# Substitutions in a minibinder against ribosomal RNA small subunit methyltransferase G

The target is ribosomal RNA small subunit methyltransferase G from Mycoplasmatota.

Target sequence: MDNNKLFKYANLVFEYNQKKNITGFKTLDEIIEQGINDSIISFDQSQYINIDFGNKYIADIGAGAGFPSLPSLIKNNNFNLTIIEGMQSRCDFLNSVKNELSIDKLRIINSRAEKTKNLSNTFDIVCARAVSSIKNMFMLCHHLLKPGGLFYLLKGRNYQSEIEEFFSIFPEQKENIQVHEYKNVNNEMSYIVLIRKNTKTPSNWPLSWKIIQNF

Starting binder sequence: MSDDPISADRAEQLRLYIERLGAPAEEVAGTVETSSGRTIREELRDGTLLRKDAELFRAWFRAQQRMLERRAR

Predicted structure:
């Protein structure tokens, strides 16, 4: 395990966040515990649900400072990660981390998710933490997944209302969803919502964000 | 300033903290590097450890201790 690179990463987040607001975690304690350790715990859940990240292509949508995917890539260096992030300052930060820590398996794409049609059918896994509702993420990012690919969405206690919303719009998806419960870094219940891509992406997707939000 | 070396008194306090916590803390102090490329232990010994790096080390080890405590519960 590369504790040295994770230690350096924590410092880079803290220092950059003093200048540009790339994360809501303000203190070193918050960055290490709520940012880094919590992210690693969430990705380690893959072991309990028979998901092997090894050599997979993973997209992380709106990762900001790199949460949840980058801490696990730094620790294990065993998957290929593309972070799709719309904000320039966050992409600038992520590129500096990639260069300073020599993270060869990381790619940063400065784009909104709905503008990545050129990456259709590229990823084994699409993950996100605290970006948008399940319904929104499904519509925004469905095109990114290979056939048979998997959404790996980190959710808090409001996940049930988001699942209900998702099913009200996409009732046929009920058989493609699984929820994994676990204890987060604070020993509180957290959830990973897994959605298997078993159908082709509609040819007109991704729709514009405005249309998705109102769908 | 966070870019200033820690005082000799604060360096001694940190050495005692590491000693109290034992082998896991000693191992981290001897392997984890600051931005200078030197280890925490080397910089403590030489009087060059910056305040910001001492703060980061304390935060890092507090987080590791909390993880161990969660497992024990």
């Amino acid at each position: 395990m590369d504790n040295n690179k994770l230690f350096k990463y924590a410092n880079l987040v803290f220092e950059y966040n003093q200048k540009k607001n790339i994360t809501g975690f303000k203190t070193l304690d918050e960055i290490i515990e709520q940012g880094i350790n919590d992210s690693i715990i969430s990705f380690d859940q893959s072991q309990y649900i028979n998901i092997d990240f090894g050599n997979k292509y993973i997209a992380d949508i709106g990762a900001g400072a790199g949460f949840p995917s980058l801490p696990s890539l730094i620790k294990n260096n065993n998957f290929n990660l593309t972070i799709i992030e719309g904000m320039q300052s966050r992409c600038d930060f992520l590129n500096s981390v990639k260069n300073e820590l020599s993270i060869d398996k990381l790619r940063i794409i400065n784009s909104r998710a709905e503008k990545t049609k050129n990456l259709s059918n590229t990823f084994d896994i699409v993950c996100a933490r605290a970006v948008s509702s399940i319904k929104n993420m499904f519509m925004l990012c469905h095109h990114l997944l290979k056939p048979g690919g998997l959404f790996y969405l980190l959710k808090g206690r409001n996940y049930q209302s988001e699942i209900e919303e998702f099913f009200s719009i996409f009732p046929e998806q009920k058989e493609n969803i699984q929820v994994h419960e676990y204890k987060n870094v604070n020993n509180e219940m957290s959830y990973i919502v897994l959605i298997r891509k078993n159908t082709k992406t509609p040819s007109n997707w991704p729709l514009s964000w405005k249309i998705i939000q109102n769908f | 300033m966070s870019d200033d070396p820690i005082s000799a008194d604060r360096a001694e306090q940190l050495r005692l903290y590491i000693e109290r916590l034992g082998a896991p803390a000693e191992e981290v102090a001897g392997t984890v590097e600051t931005s200078s490329g030197r280890t925490i232990r080397e910089e403590l010994r030489d009087g060059t450890l910056l305040r910001k790096d001492a703060e980061l080390f304390r935060a890092w080890f507090r987080a590791q201790q909390r993880m161990l405590e969660r497992r024990a519960r």

All structures, and all gains, losses and neutral effects, are computational estimates rather than measurements.

## W60F/R70E

Were the starting binder to take on W60F/R70E, the predicted result would be weaker binding. In binder helix 4, Phe60 keeps the contacts of Trp60 with target Leu6, Phe7 and Ile32 and adds Asn3. Position 70 reverses charge where it only grazes the target, and binder Arg66 stops packing against target Glu33. Either the smaller ring or the new acid could be responsible. The starting design remains the template, the best design so far.

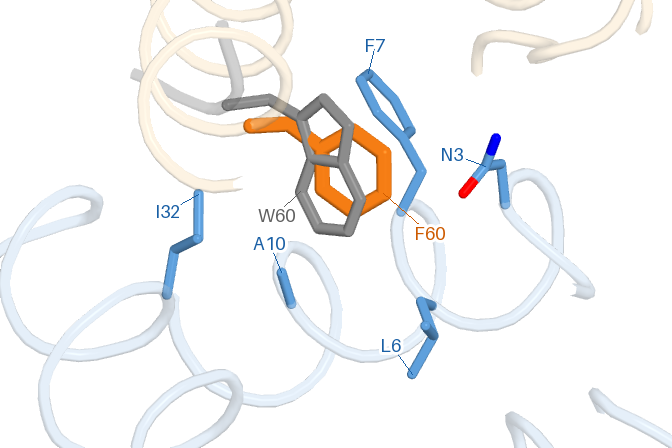
W60F is shown with the old side chain in gray, the new one in orange, and target Asn3, Leu6, Phe7, Ala10 and Ile32 in blue. In every panel, a dashed line is a polar contact in that particular model; the text follows the consensus of the predictions, so the two can differ.

## K52L/D53E

The K52L/D53E variant is set against the template, and its predicted binding is far inferior. Binder Lys52 in helix 4 forms a salt bridge with target Glu15, while neighboring Asp53 has no stable partner. Leucine cannot keep that bridge, but the variant cannot be placed reliably on the target, so the cause is uncertain.

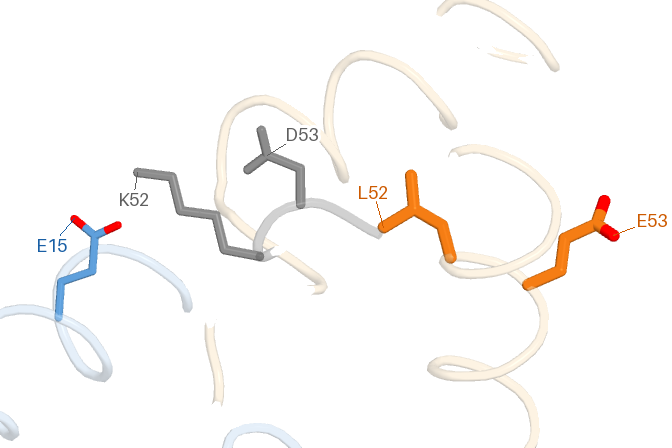
K52L/D53E is laid onto the earlier design's pose, beside target Glu15.

## F57M

Variant F57M is annotated as affinity-enhancing in the prediction. Binder Phe57 in helix 4 only brushes target Phe7, whereas Met57 packs against it, perhaps because a flexible chain fits the ring better. Binder Val32 also gains contact with target Asn3, although binder Lys52 loses its salt bridge and Arg66 its packing against target Glu33. F57M is carried forward.

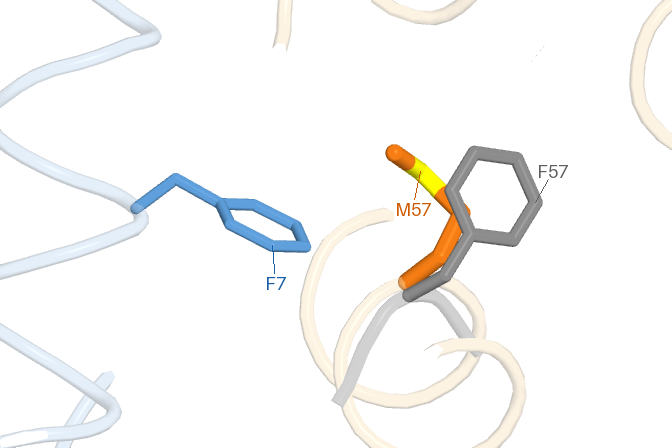
F57M is shown with target Phe7.

## D53E

With D53E alone, the binder would be expected to lose affinity. Both acids merely skim target Phe7. Binder Val32 gains target Asn4, but binder Ala63 and Met67 lose their packing against target Ile32 and Asn37, respectively. The longer side chain may shift helix 4, though its own contacts offer no explanation.

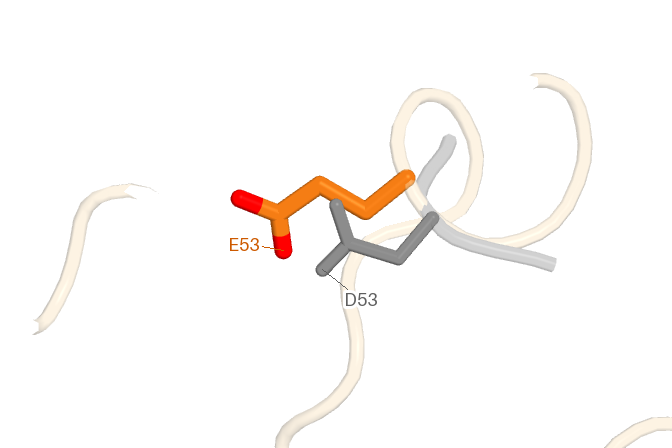
D53E is shown with no target residue close enough to draw.

## M57F/M67Y

Set against the template, M57F/M67Y shows far inferior computed binding. Binder position 57 reverts to the less favored phenylalanine, though it still meets target Phe7. Late in helix 4, Met67 lies against target Asn37, Ile41 and Val185, of which Tyr67 keeps only Ile41. Both substitutions may contribute.

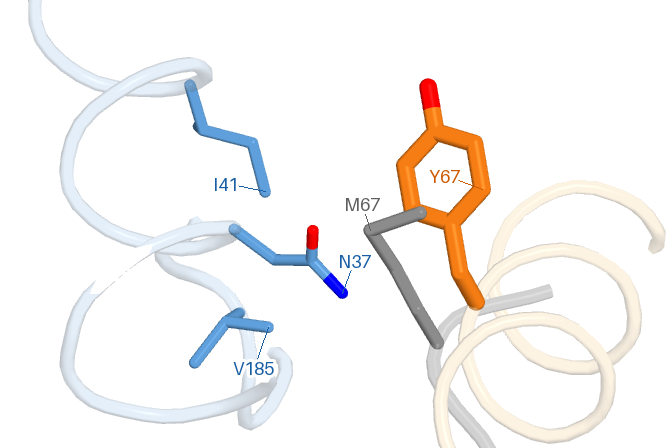
M67Y is shown with target Asn37, Ile41 and Val185.

## L56V/R71Q

Variant L56V/R71Q is predicted to be strongly affinity-lowering. In helix 4, Val56 reaches target Phe7, Asn11 and Leu28, as Leu56 does. Binder Arg71 rests against target Ile41 and hydrogen-bonds to the backbone of Lys183 and Asn184, and Gln71 loses all of this. That suggests a need for arginine's reach and hydrogen-bond donors, although a cost from the shorter valine cannot be excluded.

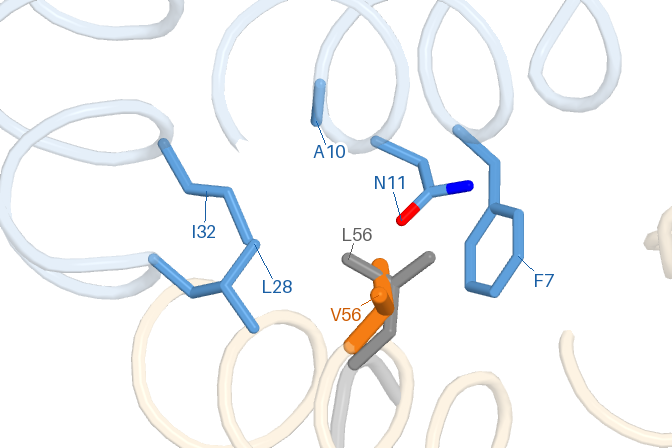
L56V is shown with target Phe7, Ala10, Asn11, Leu28 and Ile32.

## E55Y/L56Q

Were the binder to adopt E55Y/L56Q, the modelled result would be a large loss of binding. Binder Glu55 sits at the fringe of target Leu28, while binder Leu56 occupies a largely nonpolar patch. A polar amide plausibly suits that patch poorly, but the variant has no dependable pose and the tyrosine may also matter.

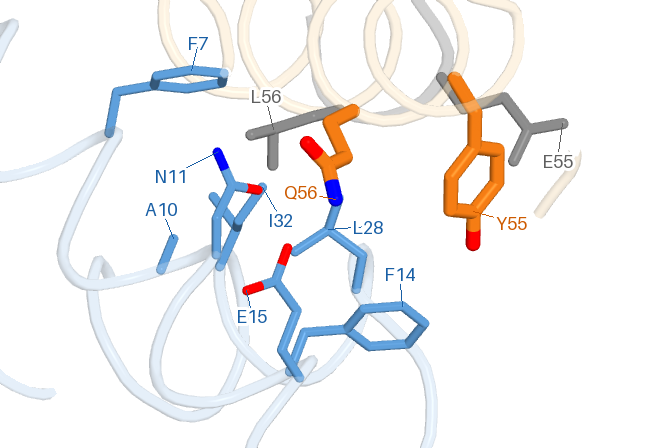
E55Y/L56Q is shown with target residues including Phe7, Asn11 and Leu28.

## M57Q/W60Y

The M57Q/W60Y variant is compared with the template, and its predicted binding is much poorer. Binder Met57 and Trp60 both cover target Phe7, and the tryptophan extends to target Leu6 and Ile32. Both replacements add polarity against this hydrophobic surface, a possible cause that cannot be checked because no reliable complex emerges.

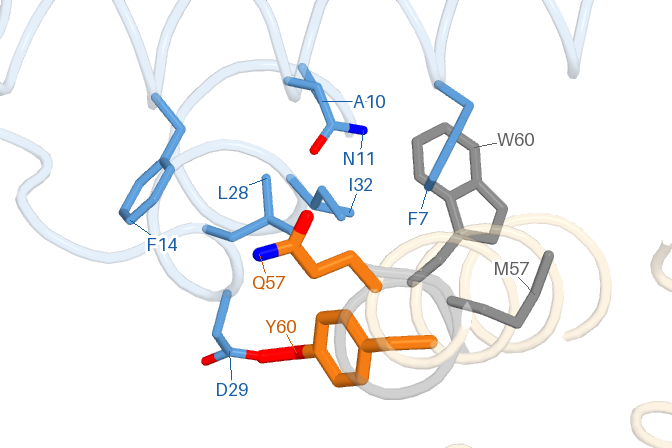
M57Q/W60Y is shown with target residues including Phe7, Leu28 and Ile32.

## R66N

Variant R66N is computed to be roughly affinity-preserving. Binder Arg66 in helix 4 forms salt bridges with target Asp29 and Glu33, while the asparagine offers a hydrogen bond to Glu33. Binder Met67 also loses target Ile41. These bridges may add little, since pairing charges means stripping water from them. The template keeps Arg66.

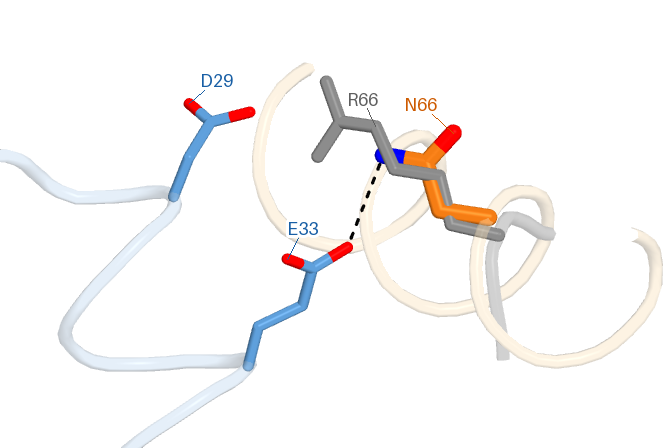
R66N is shown with target Asp29 and Glu33.

## M67Y

Were the binder to take on M67Y alone, predicted binding would fall. Tyr67 holds none of methionine's contacts with target Asn37, Ile41 and Val185. Binder Ala63 loses target Ile32, while binder Arg66 gains packing against target Glu33. The rigid ring seems ill suited to a site that a flexible chain can follow.

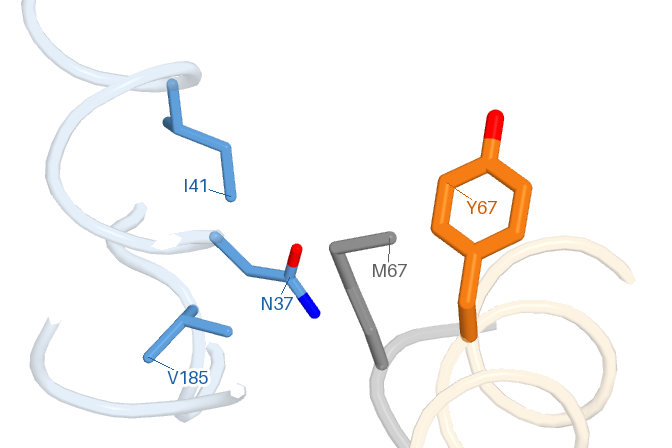
M67Y is shown beside target Asn37, Ile41 and Val185.

## V28E

The V28E variant is set against the template, and its modelled binding is superior. Val28 in binder helix 2 hardly reaches target Asn3, but the longer, polar Glu28 hydrogen-bonds to it. Binder Trp60 now packs against that asparagine in place of Val32, and binder Met67 loses target Ile41. The new hydrogen bond is the likeliest source of the gain, and V28E joins the template.

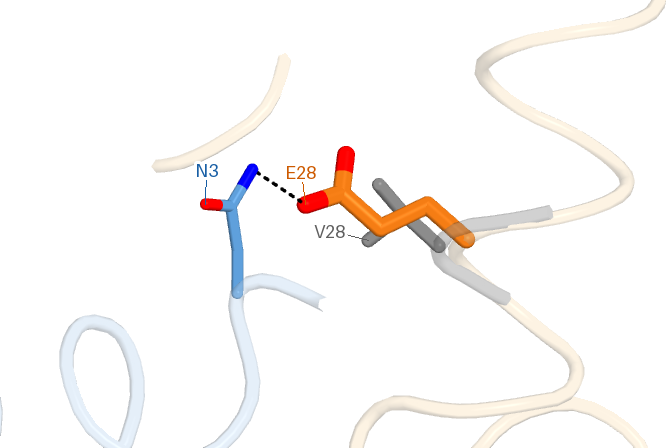
V28E is shown with target Asn3.

## I40V/L56M

Variant I40V/L56M is predicted to be affinity-enhancing. Position 40 in binder helix 3 stays at the edge of target Phe7. Binder Met56 retains target Phe7, Asn11 and Leu28 and adds Ala10 and Ile32. Wider nonpolar coverage could help, but the substitutions are not separated. Both are carried forward.

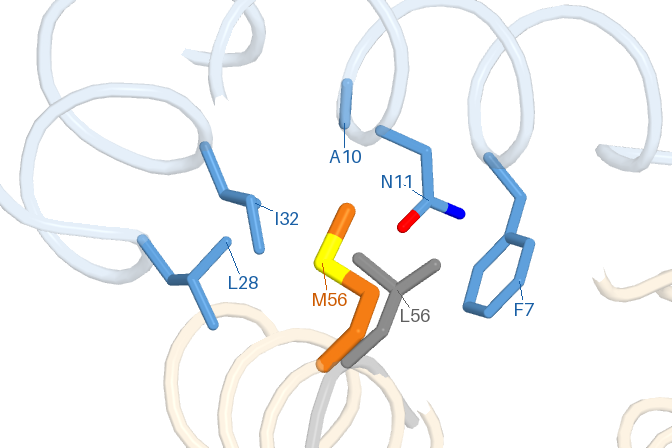
L56M is shown with target Phe7, Ala10, Asn11, Leu28 and Ile32.

## E33Q/M56L

With E33Q/M56L, the expected result would be an improvement in binding. In a binder loop, Gln33 keeps the backbone hydrogen bond and packing with target Asn4. It trades the salt bridge and packing with target Lys8 for hydrogen bonds to Asn4 and Lys8, as suits an amide that both donates and accepts. Binder Leu56 gives up target Ala10 and Ile32, while binder Val40 settles against target Phe7. Methionine's wider reach thus appears dispensable, though neither substitution can take sole credit. This variant becomes the template.

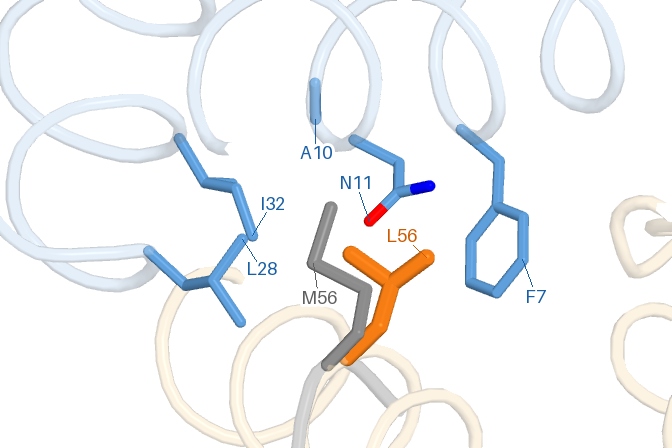
M56L is shown with target Phe7, Ala10, Asn11, Leu28 and Ile32.

## A59R

Against the template, A59R has far inferior predicted binding. In helix 4, Arg59 keeps alanine's contact with target Leu28 and adds packing and a salt bridge with Asp29. However, binder Arg62 and Arg66 lose their bridges to that aspartate, and binder Val40 parts from target Phe7. The bulky new cation probably competes with its neighbors and disturbs the seating of the helix.

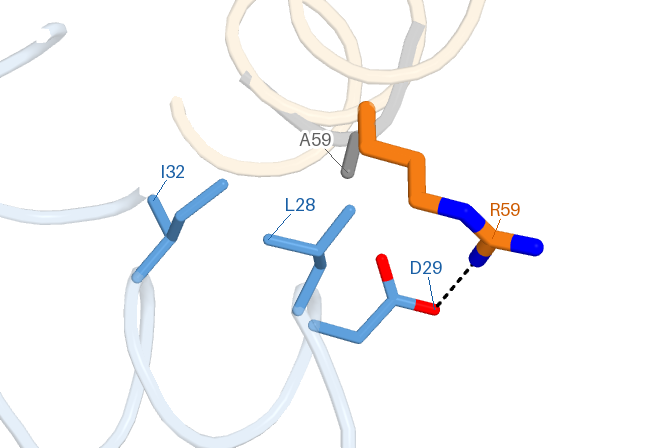
A59R is shown with target Leu28, Asp29 and Ile32.

## Q64H

Variant Q64H is annotated as strongly affinity-lowering in the prediction. Gln64 in helix 4 only grazes target Asn37, and histidine finds no lasting partner. Binder Val40, Lys52 and Ala63 lose target Phe7, Glu15 and Ile32, respectively, while binder Ala59 gains target Asp29 and binder Arg70 hydrogen-bonds to the backbone of target Val185. The local contact hardly explains so large a drop, which may reflect a wider shift.

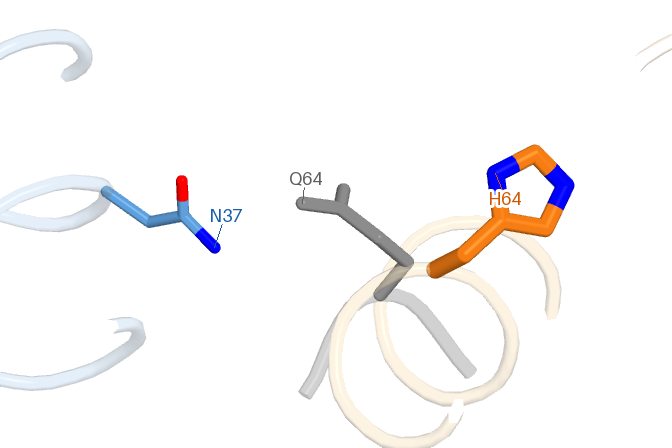
Q64H is shown with target Asn37.

## V40Y

Were the binder to take on V40Y, the computed result would be a large loss of binding. Tyr40 meets target Phe7 as valine does, and binder Lys52 loses its bridge to target Glu15. That bridge also disappears with the favorable F57M, so the contacts explain little. Crowding by the large ring is one possibility.

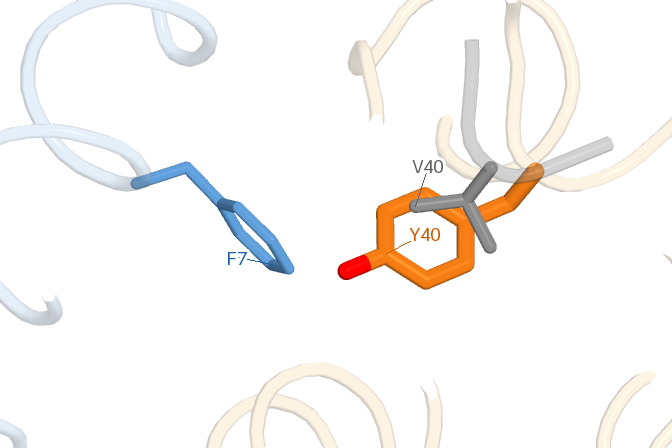
V40Y is shown with target Phe7.

## V28E/E33Q/I40V/F57M

The best design overall carries V28E/E33Q/I40V/F57M, with Leu56 restored. Its interface is modelled with confidence, and it is predicted to bind far better than the starting design.

Final binder sequence: MSDDPISADRAEQLRLYIERLGAPAEEEAGTVQTSSGRTVREELRDGTLLRKDAELMRAWFRAQQRMLERRAR

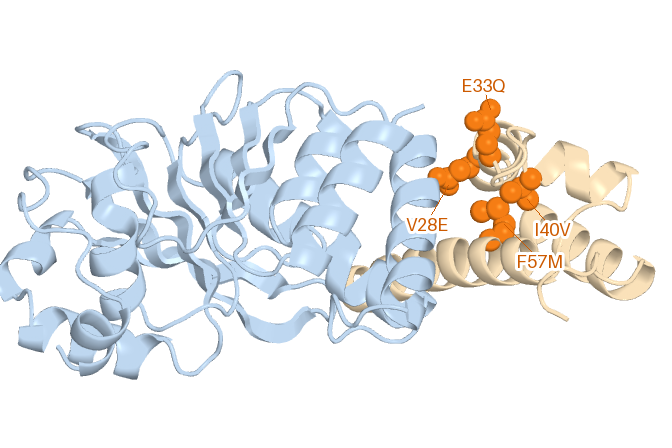
The final complex is shown with the target in pale blue, the binder in pale orange and the side chains that differ from the start as orange spheres.

The predictions favor a hydrophobic cluster around target Phe7, built from binder Val32, Val40, Leu56, Met57 and Trp60 and extending to target Leu28 and Ile32. Flexible methionine is preferred to phenylalanine at binder position 57, while both leucine and methionine appear at 56 in improved variants. Beside this cluster, they favor hydrogen-bonding side chains: binder Glu28 for target Asn3, and probably binder Gln33 for target Asn4 and Lys8.

Along helix 4, binder Lys52, Arg62, Arg66 and Arg70 pair with the acidic target residues Glu15, Asp29 and Glu33, although asparagine serves about as well at 66. At the helix end, the favored design keeps flexible Met67 against target Asn37 and Val185, and long Arg71 against the backbone of target Lys183 and Asn184.

The predictions disfavor tyrosine at binder positions 40 and 67, arginine at 59, histidine at 64 and glutamate at 53. Paired substitutions also suggest avoiding added polarity in the hydrophobic cluster.